# A nanobody against a Paracoccus DUF4145 domain-containing protein

Target sequence: MSQIPIDCPHCATRNVAATICVIAPAEPTRSSVFVTCNKCKMGVTLYCISPPLPDRVLAGDSLDITREDRKKLVDLLTVIRMSPAFPAPRTILYVPEAVERAYREGEANRAEKRYLSAASNYRTALDRALKLIAPDEKGMIYAKVEKLAAQNALPPALIGLMHEIRFLGNQIHDMDDPEPADVEAGAEFSTLLLTYLFELPGRVADAAAKRAGDGPGVS

Starting nanobody, numbered sequentially rather than by an antibody scheme: QVQLVESGGGLVQAGGSLRLSCAASGFTIEIYSMWWYRQAPGKEREWVAAIGSVRGKTWYADSVKGRFTISRDNAKNTVYLQMNSLKPEDTAVYYCNVVQVYYGGITEEYWGQGTQVTVSA

Computed backbone of the complex, before any changes:
Amino acid sequence: MSQIPIDCPHCATRNVAATICVIAPAEPTRSSVFVTCNKCKMGVTLYCISPPLPDRVLAGDSLDITREDRKKLVDLLTVIRMSPAFPAPRTILYVPEAVERAYREGEANRAEKRYLSAASNYRTALDRALKLIAPDEKGMIYAKVEKLAAQNALPPALIGLMHEIRFLGNQIHDMDDPEPADVEAGAEFSTLLLTYLFELPGRVADAAAKRAGDGPGVS
Amino acid sequence: QVQLVESGGGLVQAGGSLRLSCAASGFTIEIYSMWWYRQAPGKEREWVAAIGSVRGKTWYADSVKGRFTISRDNAKNTVYLQMNSLKPEDTAVYYCNVVQVYYGGITEEYWGQGTQVTVSA
């Protein structure tokens, strides 16, 4: 079976082999390709462009395409979109601009496999978030995180995520690049952290304001 | 320590305008929803307006919609209530309020001391 590498939108595995199940030419230069991820087995539709395909491919049943013709077609196809879309770097709502900018730069660097820069960006996002949450606290990230833990202001799991992001940034001092898996985990930790610190409280507050504006007895 | 201090109240004729300020300290207003309430003598406190965190979506009570505008200045850590086309019914003590939502949905609620607004006929 012919295979094509994809970034799977279901399991988030990057550069995973996907098995081509169907090639469906819609126009001479446009085809839909259904694939299954070899890791999670979920289906993905790839929307592709190509040079004009041969008339026998355009006129034939996609099931009649030989293995050799399929290999040739795959080499001609350029994926321009997929469905479901691979998750864009998350737009986490209610995040202040300075924090969101650092997080977004981290996501951009991670996507380009610039892992040292991405790790630095996630630590910067954490530092800026802590300055907003505890504006009167001075000191290093470690001291701010430990004070928040001592105040019982955040769940222990979230305190743990903050430390993991801080540890990721500490690897820069060892003159070694951080392990890609550690940076991928740090990205997930940063997403969870920003969601809890900003998006969830913002959504709850907006919902309460909407209820107040709707007046008694509307619901 | 969280503190809210309202100012800008006073006496004004019906149809006039007034701008209230709520100076905040001990927290960053940008990342919280900020609220205005009012309480007329002998009446229960009622909600007037709200401004959401970060992007600042706004909501208003029907009785003030179109006449009042809530805004904020993050650099000054201050929330404003611009009150136009004032009516005698707007006479009240005005309070600003913040609710901080913590771990597990636990909330802390803070109020200012209030500022008096009196609208004469």

All structures and outcomes here came from computing and comparing predicted complexes, not from measurement.

## CDR1 and its neighbouring loops

Design 1 carried T28N. The binder's T28 lay against target L132 and hydrogen-bonded to its backbone. Predicted binding held steady versus the starting design, which was retained. N28 made the same contacts, so either small polar side chain seemed to serve.

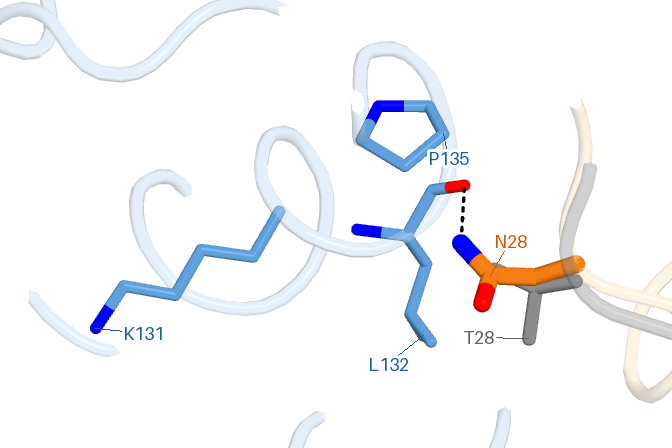
T28N beside target K131, L132 and P135, with the old side chain gray, the new one orange and target residues blue. Each close-up shows one of several predicted models, with close polar atoms joined by dashes; the text follows the consensus of the predictions, so the two can differ.

Design 2 combined S33I, G52K and Y102L, at positions that grazed target A205, D206 and A153, respectively. With these mutations, predicted binding came out far weaker than for the starting design. No reliable pose emerged; the larger side chains at 33 and 52 may have lacked room.

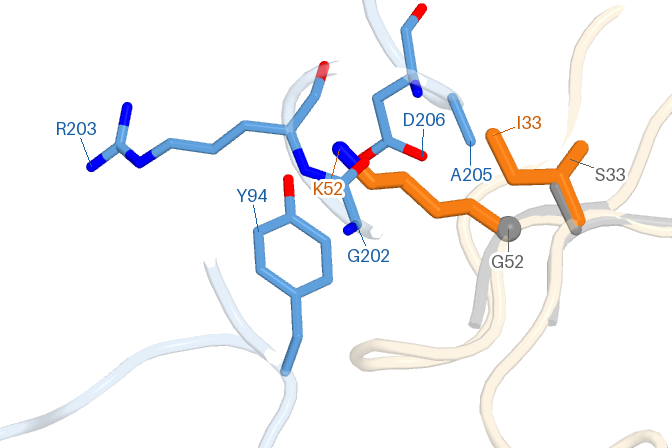
S33I and G52K, laid onto the earlier pose, near target G202, A205 and D206.

Design 3 introduced E30M, S53Y and V54F. The binder's E30 brushed target P96, S53 brushed Y94 and G202, and V54 rested on Y94, V95 and P96. The substitutions sharply reduced predicted affinity. The binder could not be placed with confidence, perhaps because two new rings crowded CDR2.

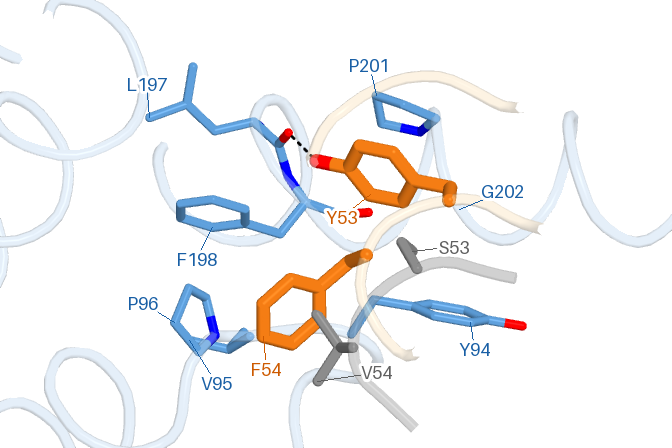
S53Y and V54F near target Y94, V95, P96 and G202.

Design 4 made one mutation, G26S, where glycine had only just reached target D136. Following it, the complex showed improved predicted binding, and S26 was carried forward. The serine hydrogen-bonded to D136, a likely source of the gain, since a hydroxyl is a good partner for a carboxylate.

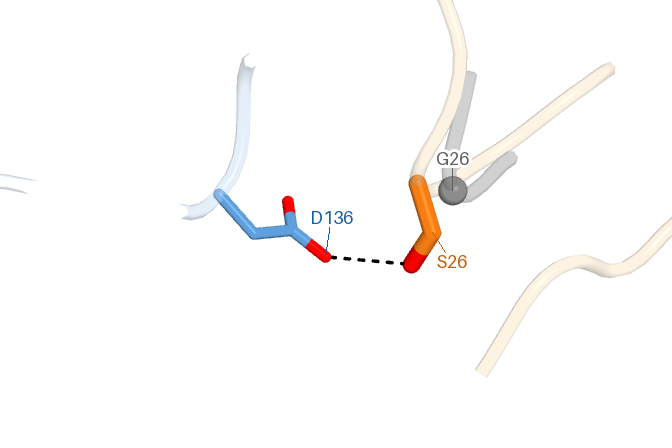
G26S beside target D136.

## The target helix around A209

Design 5 tested W35K, replacing a ring that covered target A208, A209 and A212. Modelled binding deteriorated greatly versus the best design so far. K35 found no lasting contact. Alanines leave a shallow nonpolar face on a helix, which probably suited a broad indole better than a flexible, charged chain.

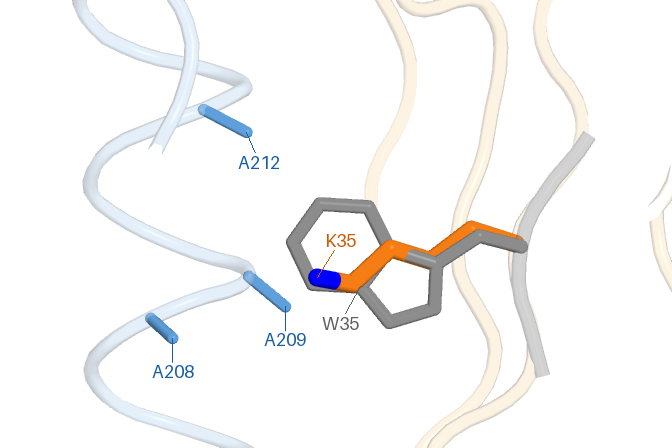
W35K opposite target A208, A209 and A212.

## CDR3 near target P155, with CDR1 and CDR2

Design 6 brought together T28F, G52Y and Y103V. The binder's T28 had hydrogen-bonded to target L132, G52 had skimmed D206, and Y103 had leaned on P155. With these mutations, computed binding came out much weaker than for the best design so far. The pose was too uncertain for contacts to explain the loss.

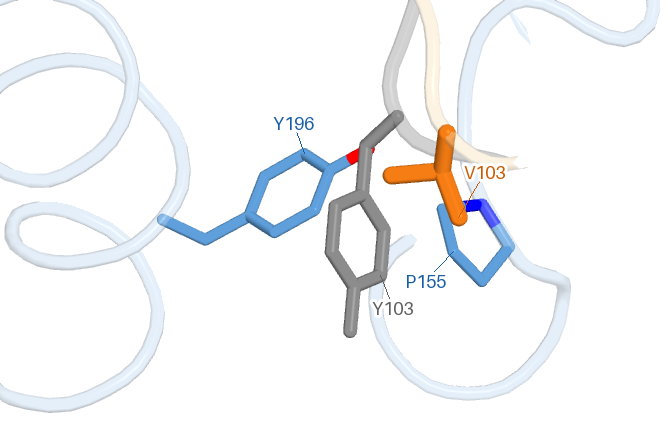
Y103V, laid onto the earlier pose, near target P155 and Y196.

Design 7 comprised T28S, S53T and Y103F. The binder's T28 and Y103 had met target L132 and P155, while S53 lightly touched Y94, G202 and D206. The substitutions greatly reduced expected affinity. S28 stayed against L132 without the hydrogen bond, and T53 remained peripheral. F103 kept P155 and added packing and a backbone hydrogen bond with target Y196. The lost bond or the missing tyrosine hydroxyl may have mattered, but the effects were not separated.

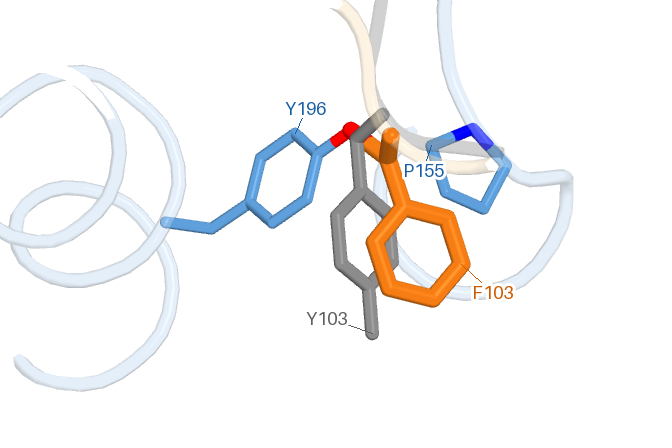
Y103F beside target P155 and Y196.

Design 8 contained S26N, V54I and Y103I, altering the binder's hydrogen bond to target D136, its contact with Y94 through P96, and its contact with P155. Following these mutations, the complex showed severely impaired predicted binding. No dependable pose was found, leaving the cause open.

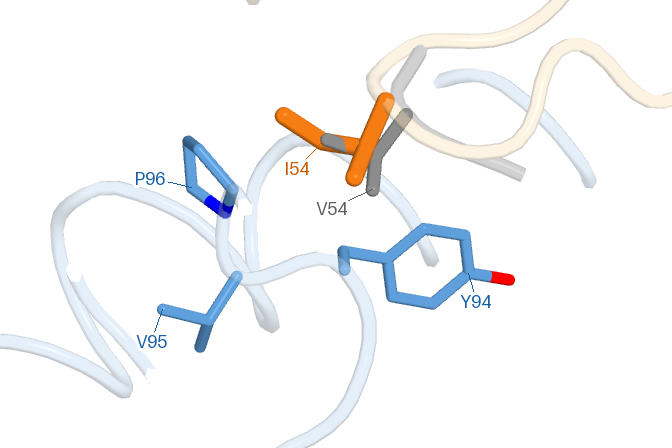
V54I beside target Y94, V95 and P96.

Design 9 changed CDR3 through V99K, Y102F and I106R. Of the old residues, only Y102 had a steady contact, with target A153. Predicted binding improved over the best design so far, and all three mutations were kept. F102 settled on target P201, K99 and R106 made no stable contact, and the binder's Y103 left P155. A nonpolar ring against proline plausibly helped, though the added positive charges could also have contributed.

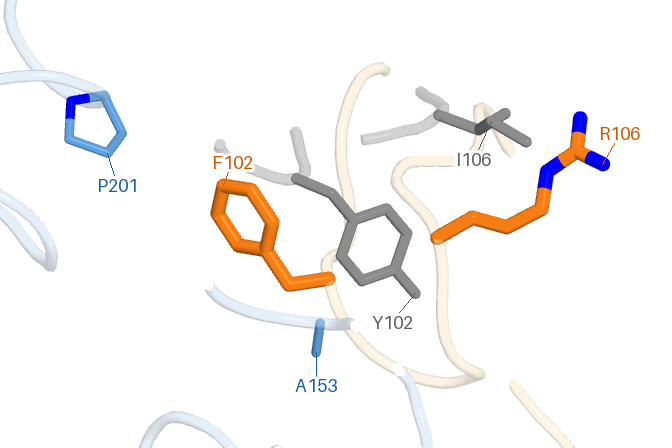
Y102F and I106R near target A153 and P201, with the old binder laid onto the new pose.

## Around target L132 and Y94

Design 10 joined T28S and S53T with R55G. The binder's T28 had hydrogen-bonded to target L132, S53 had grazed Y94, G202 and D206, and R55 had grazed Y94. With these mutations, modelled binding came out far weaker than for the best design so far. S28 again lacked the hydrogen bond, T53 brushed only Y94, and G55 lost contact. The binder's K57 gained a salt bridge to target D206, and F102 reached A153. Design 7 shared T28S and S53T, casting suspicion on that pair without isolating either.

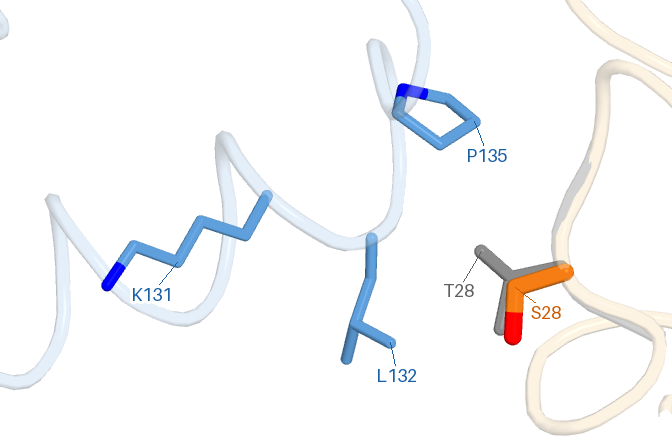
T28S beside target K131, L132 and P135.

Design 11 carried T28I, S53Y and G105Y. The binder's T28 and S53 began with those same contacts, while G105 skirted target Q151, N152 and A153. The substitutions cut predicted affinity steeply. As in design 3, which also contained S53Y, the pose was unresolved, suggesting that a ring may not fit at 53.

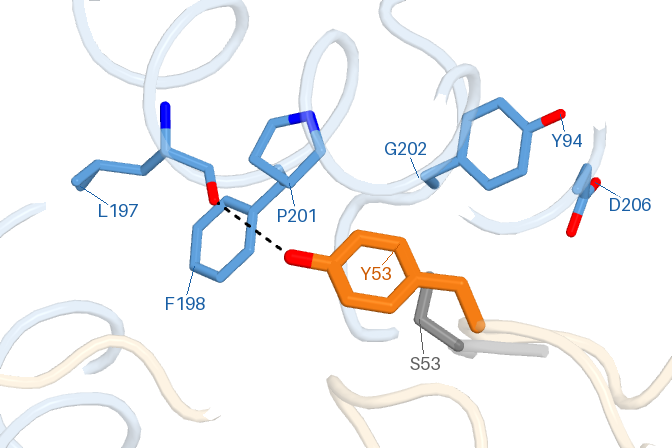
S53Y near target Y94, F198, P201 and G202.

## CDR3 between target I133 and Y196

Design 12 introduced M34T in CDR1 with Q100R and E109S in CDR3. None of the old residues touched the target consistently. Following these mutations, the complex showed improved predicted binding, and all three were carried forward.

R100 hydrogen-bonded to the backbone of target I133, while T34 and S109 made no steady contact. The pose shifted: the binder's F102 gained target I133 and A153, and Y103 regained P155. In exchange, the binder's S26 and T28 lost their hydrogen bonds, and E30 came off target P96. Arginine's long reach may have helped seat CDR3, although Q100R was never tested alone.

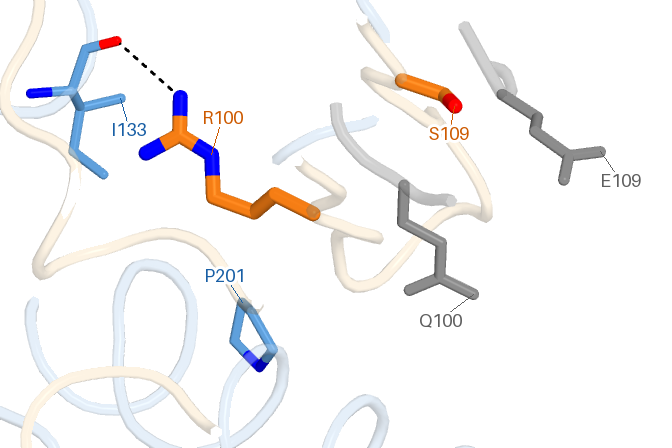
Q100R and E109S with target I133 and P201.

Design 13 combined I31L, Y103I and G104L. The binder's I31 had nestled among target P96, L132, I133 and F198, Y103 had covered L154, P155 and Y196, and G104 had shared a backbone-to-backbone hydrogen bond with N152. Computed binding deteriorated sharply versus the best design so far. L31 kept its partners, but I103 lost L154 and L104 lost the hydrogen bond. The binder's R100 and F102 also let go of target I133. Loosening of CDR3 probably outweighed the contacts that CDR1 regained.

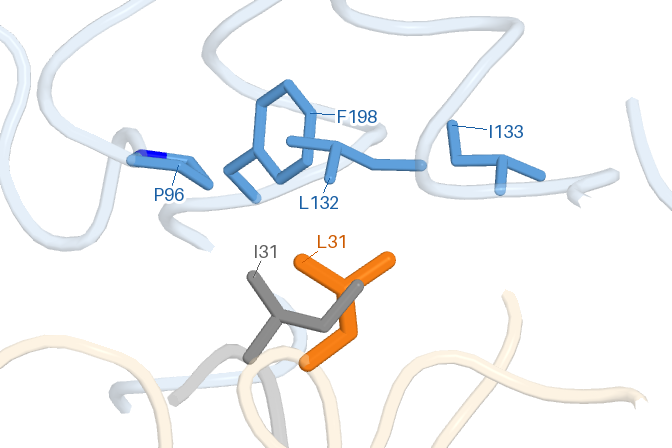
I31L among target P96, L132, I133 and F198.

Design 14 tested Y103F alone, removing the hydroxyl from the ring that lay on target L154, P155 and Y196. With Y103F, predicted binding came out far weaker than for the best design so far. F103 lost L154, and the binder's R100 moved its hydrogen bond from the backbone of target I133 to that of L197. Its I31 and F102 also left target P96 and A153, respectively. The hydroxyl thus appeared to help position the loop, though no hydrogen bond of its own explained this.

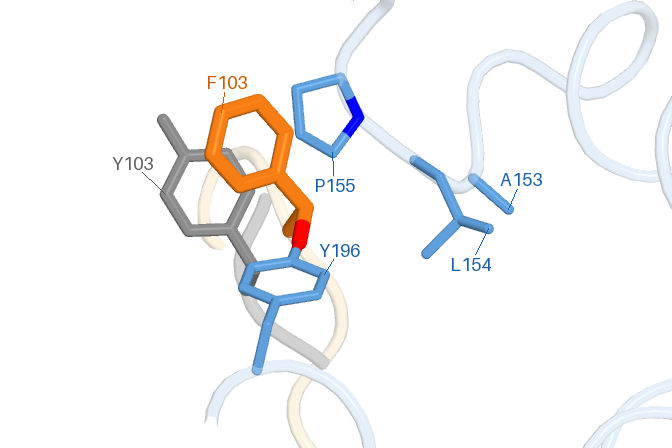
Y103F near target A153, L154, P155 and Y196.

## Binder position 100 and the surrounding loops

Design 15 shortened three side chains through S33G, V54A and R100G. The binder's S33 had brushed target A205, V54 had spanned Y94 through P96, and R100 had bonded to I133. The substitutions greatly reduced modelled affinity. G33 and G100 held no contact, and A54 kept only P96. The pose shifted, restoring the binder's S26 and T28 hydrogen bonds but pulling F102 off target I133 and A153. Lost packing and the lost arginine bond may both have contributed.

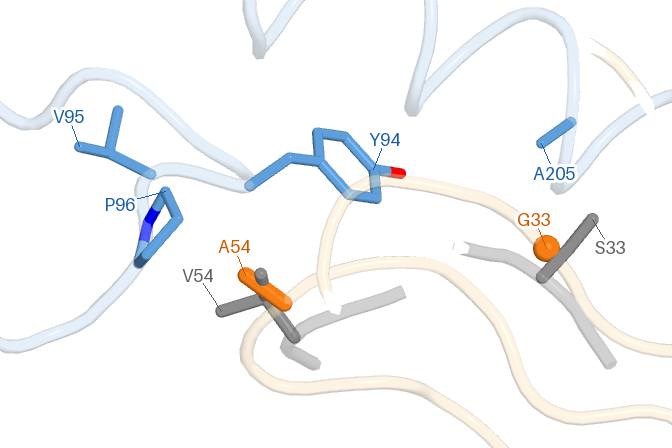
V54A and S33G near target Y94, V95, P96 and A205.

Design 16 contained I31R, R100Y and Y103W, at binder positions that had met the target's nonpolar patch around F198, its I133 backbone and its surface around P155, respectively. Following these mutations, the complex showed badly impaired predicted binding. No trustworthy pose resulted. A charge among nonpolar residues, or oversized rings in CDR3, could have been responsible.

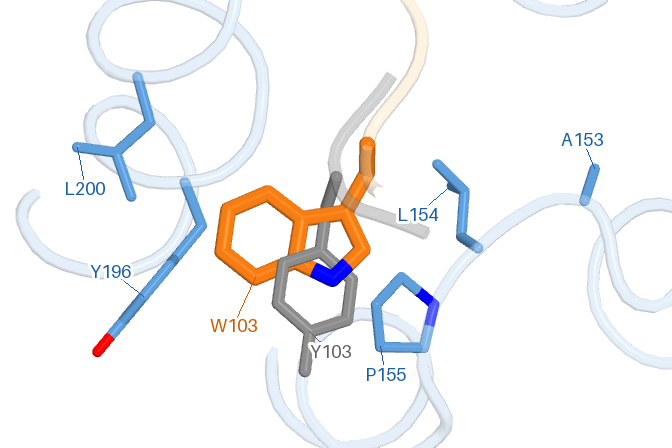
Y103W near target L154, P155, Y196 and L200.

Design 17 comprised S33N, R100Q and G105L. The binder's R100 had bonded to target I133, while S33 and G105 had skimmed A205 and N152. Expected binding deteriorated greatly versus the best design so far. Q100 lost contact and N33 stayed marginal. In a shifted pose, L105 formed a backbone hydrogen bond with target I133 and lay against A134, E137, L148, Q151 and A153. However, the binder's I31 lost target I133 and F198, and W35 lost A208, so the new contacts seemingly displaced more valuable ones.

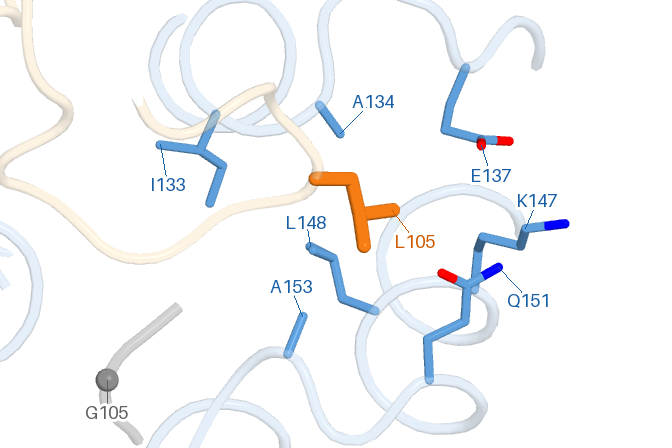
G105L near target I133, A134, L148 and Q151, with the old binder laid onto the new pose.

## The whole interface

Design 12 was the best overall, with predicted binding far stronger than at the start. It carried G26S, M34T, V99K, Q100R, Y102F, I106R and E109S.

Final sequence: QVQLVESGGGLVQAGGSLRLSCAASSFTIEIYSTWWYRQAPGKEREWVAAIGSVRGKTWYADSVKGRFTISRDNAKNTVYLQMNSLKPEDTAVYYCNVKRVFYGGRTESYWGQGTQVTVSA

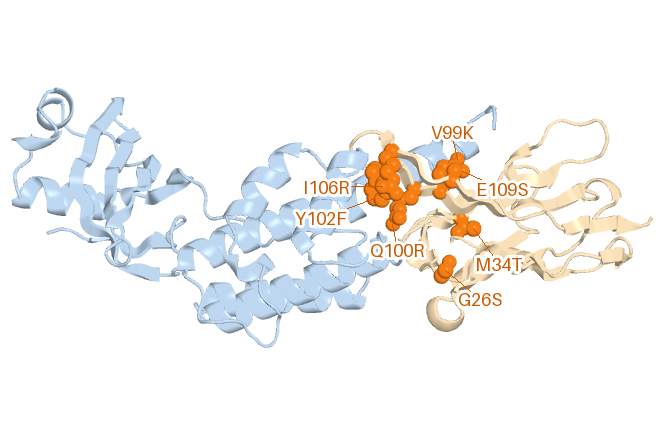
The final complex, with the target pale blue, the binder pale orange and side chains that differ from the start as orange spheres.

The predictions favored aromatic cover for the target's helix from D206 to G213, supplied by the binder's W35, W47 and W59. Compact nonpolar side chains occupied two other patches: binder I31 on target P96, L132, I133 and F198, and binder V54 on target Y94 through P96.

In CDR3, the favored combination placed F102 on target I133, A153 and P201, and Y103 on target L154, P155 and Y196. Around these rings, the binder's R100, G104 and R106 hydrogen-bonded to target I133, N152 and Q151, respectively. Single mutations gave the clearest support to tryptophan at 35, tyrosine at 103 and serine at 26, although the serine's hydrogen bond did not persist in the final pose.

The predictions argued against lysine at binder position 35 and against removing the hydroxyl at 103. Less certainly, since these mutations came in groups, they disfavored bulk at 52, 53, 104 and 105, pairing T28S with S53T, and replacing V54 or R100.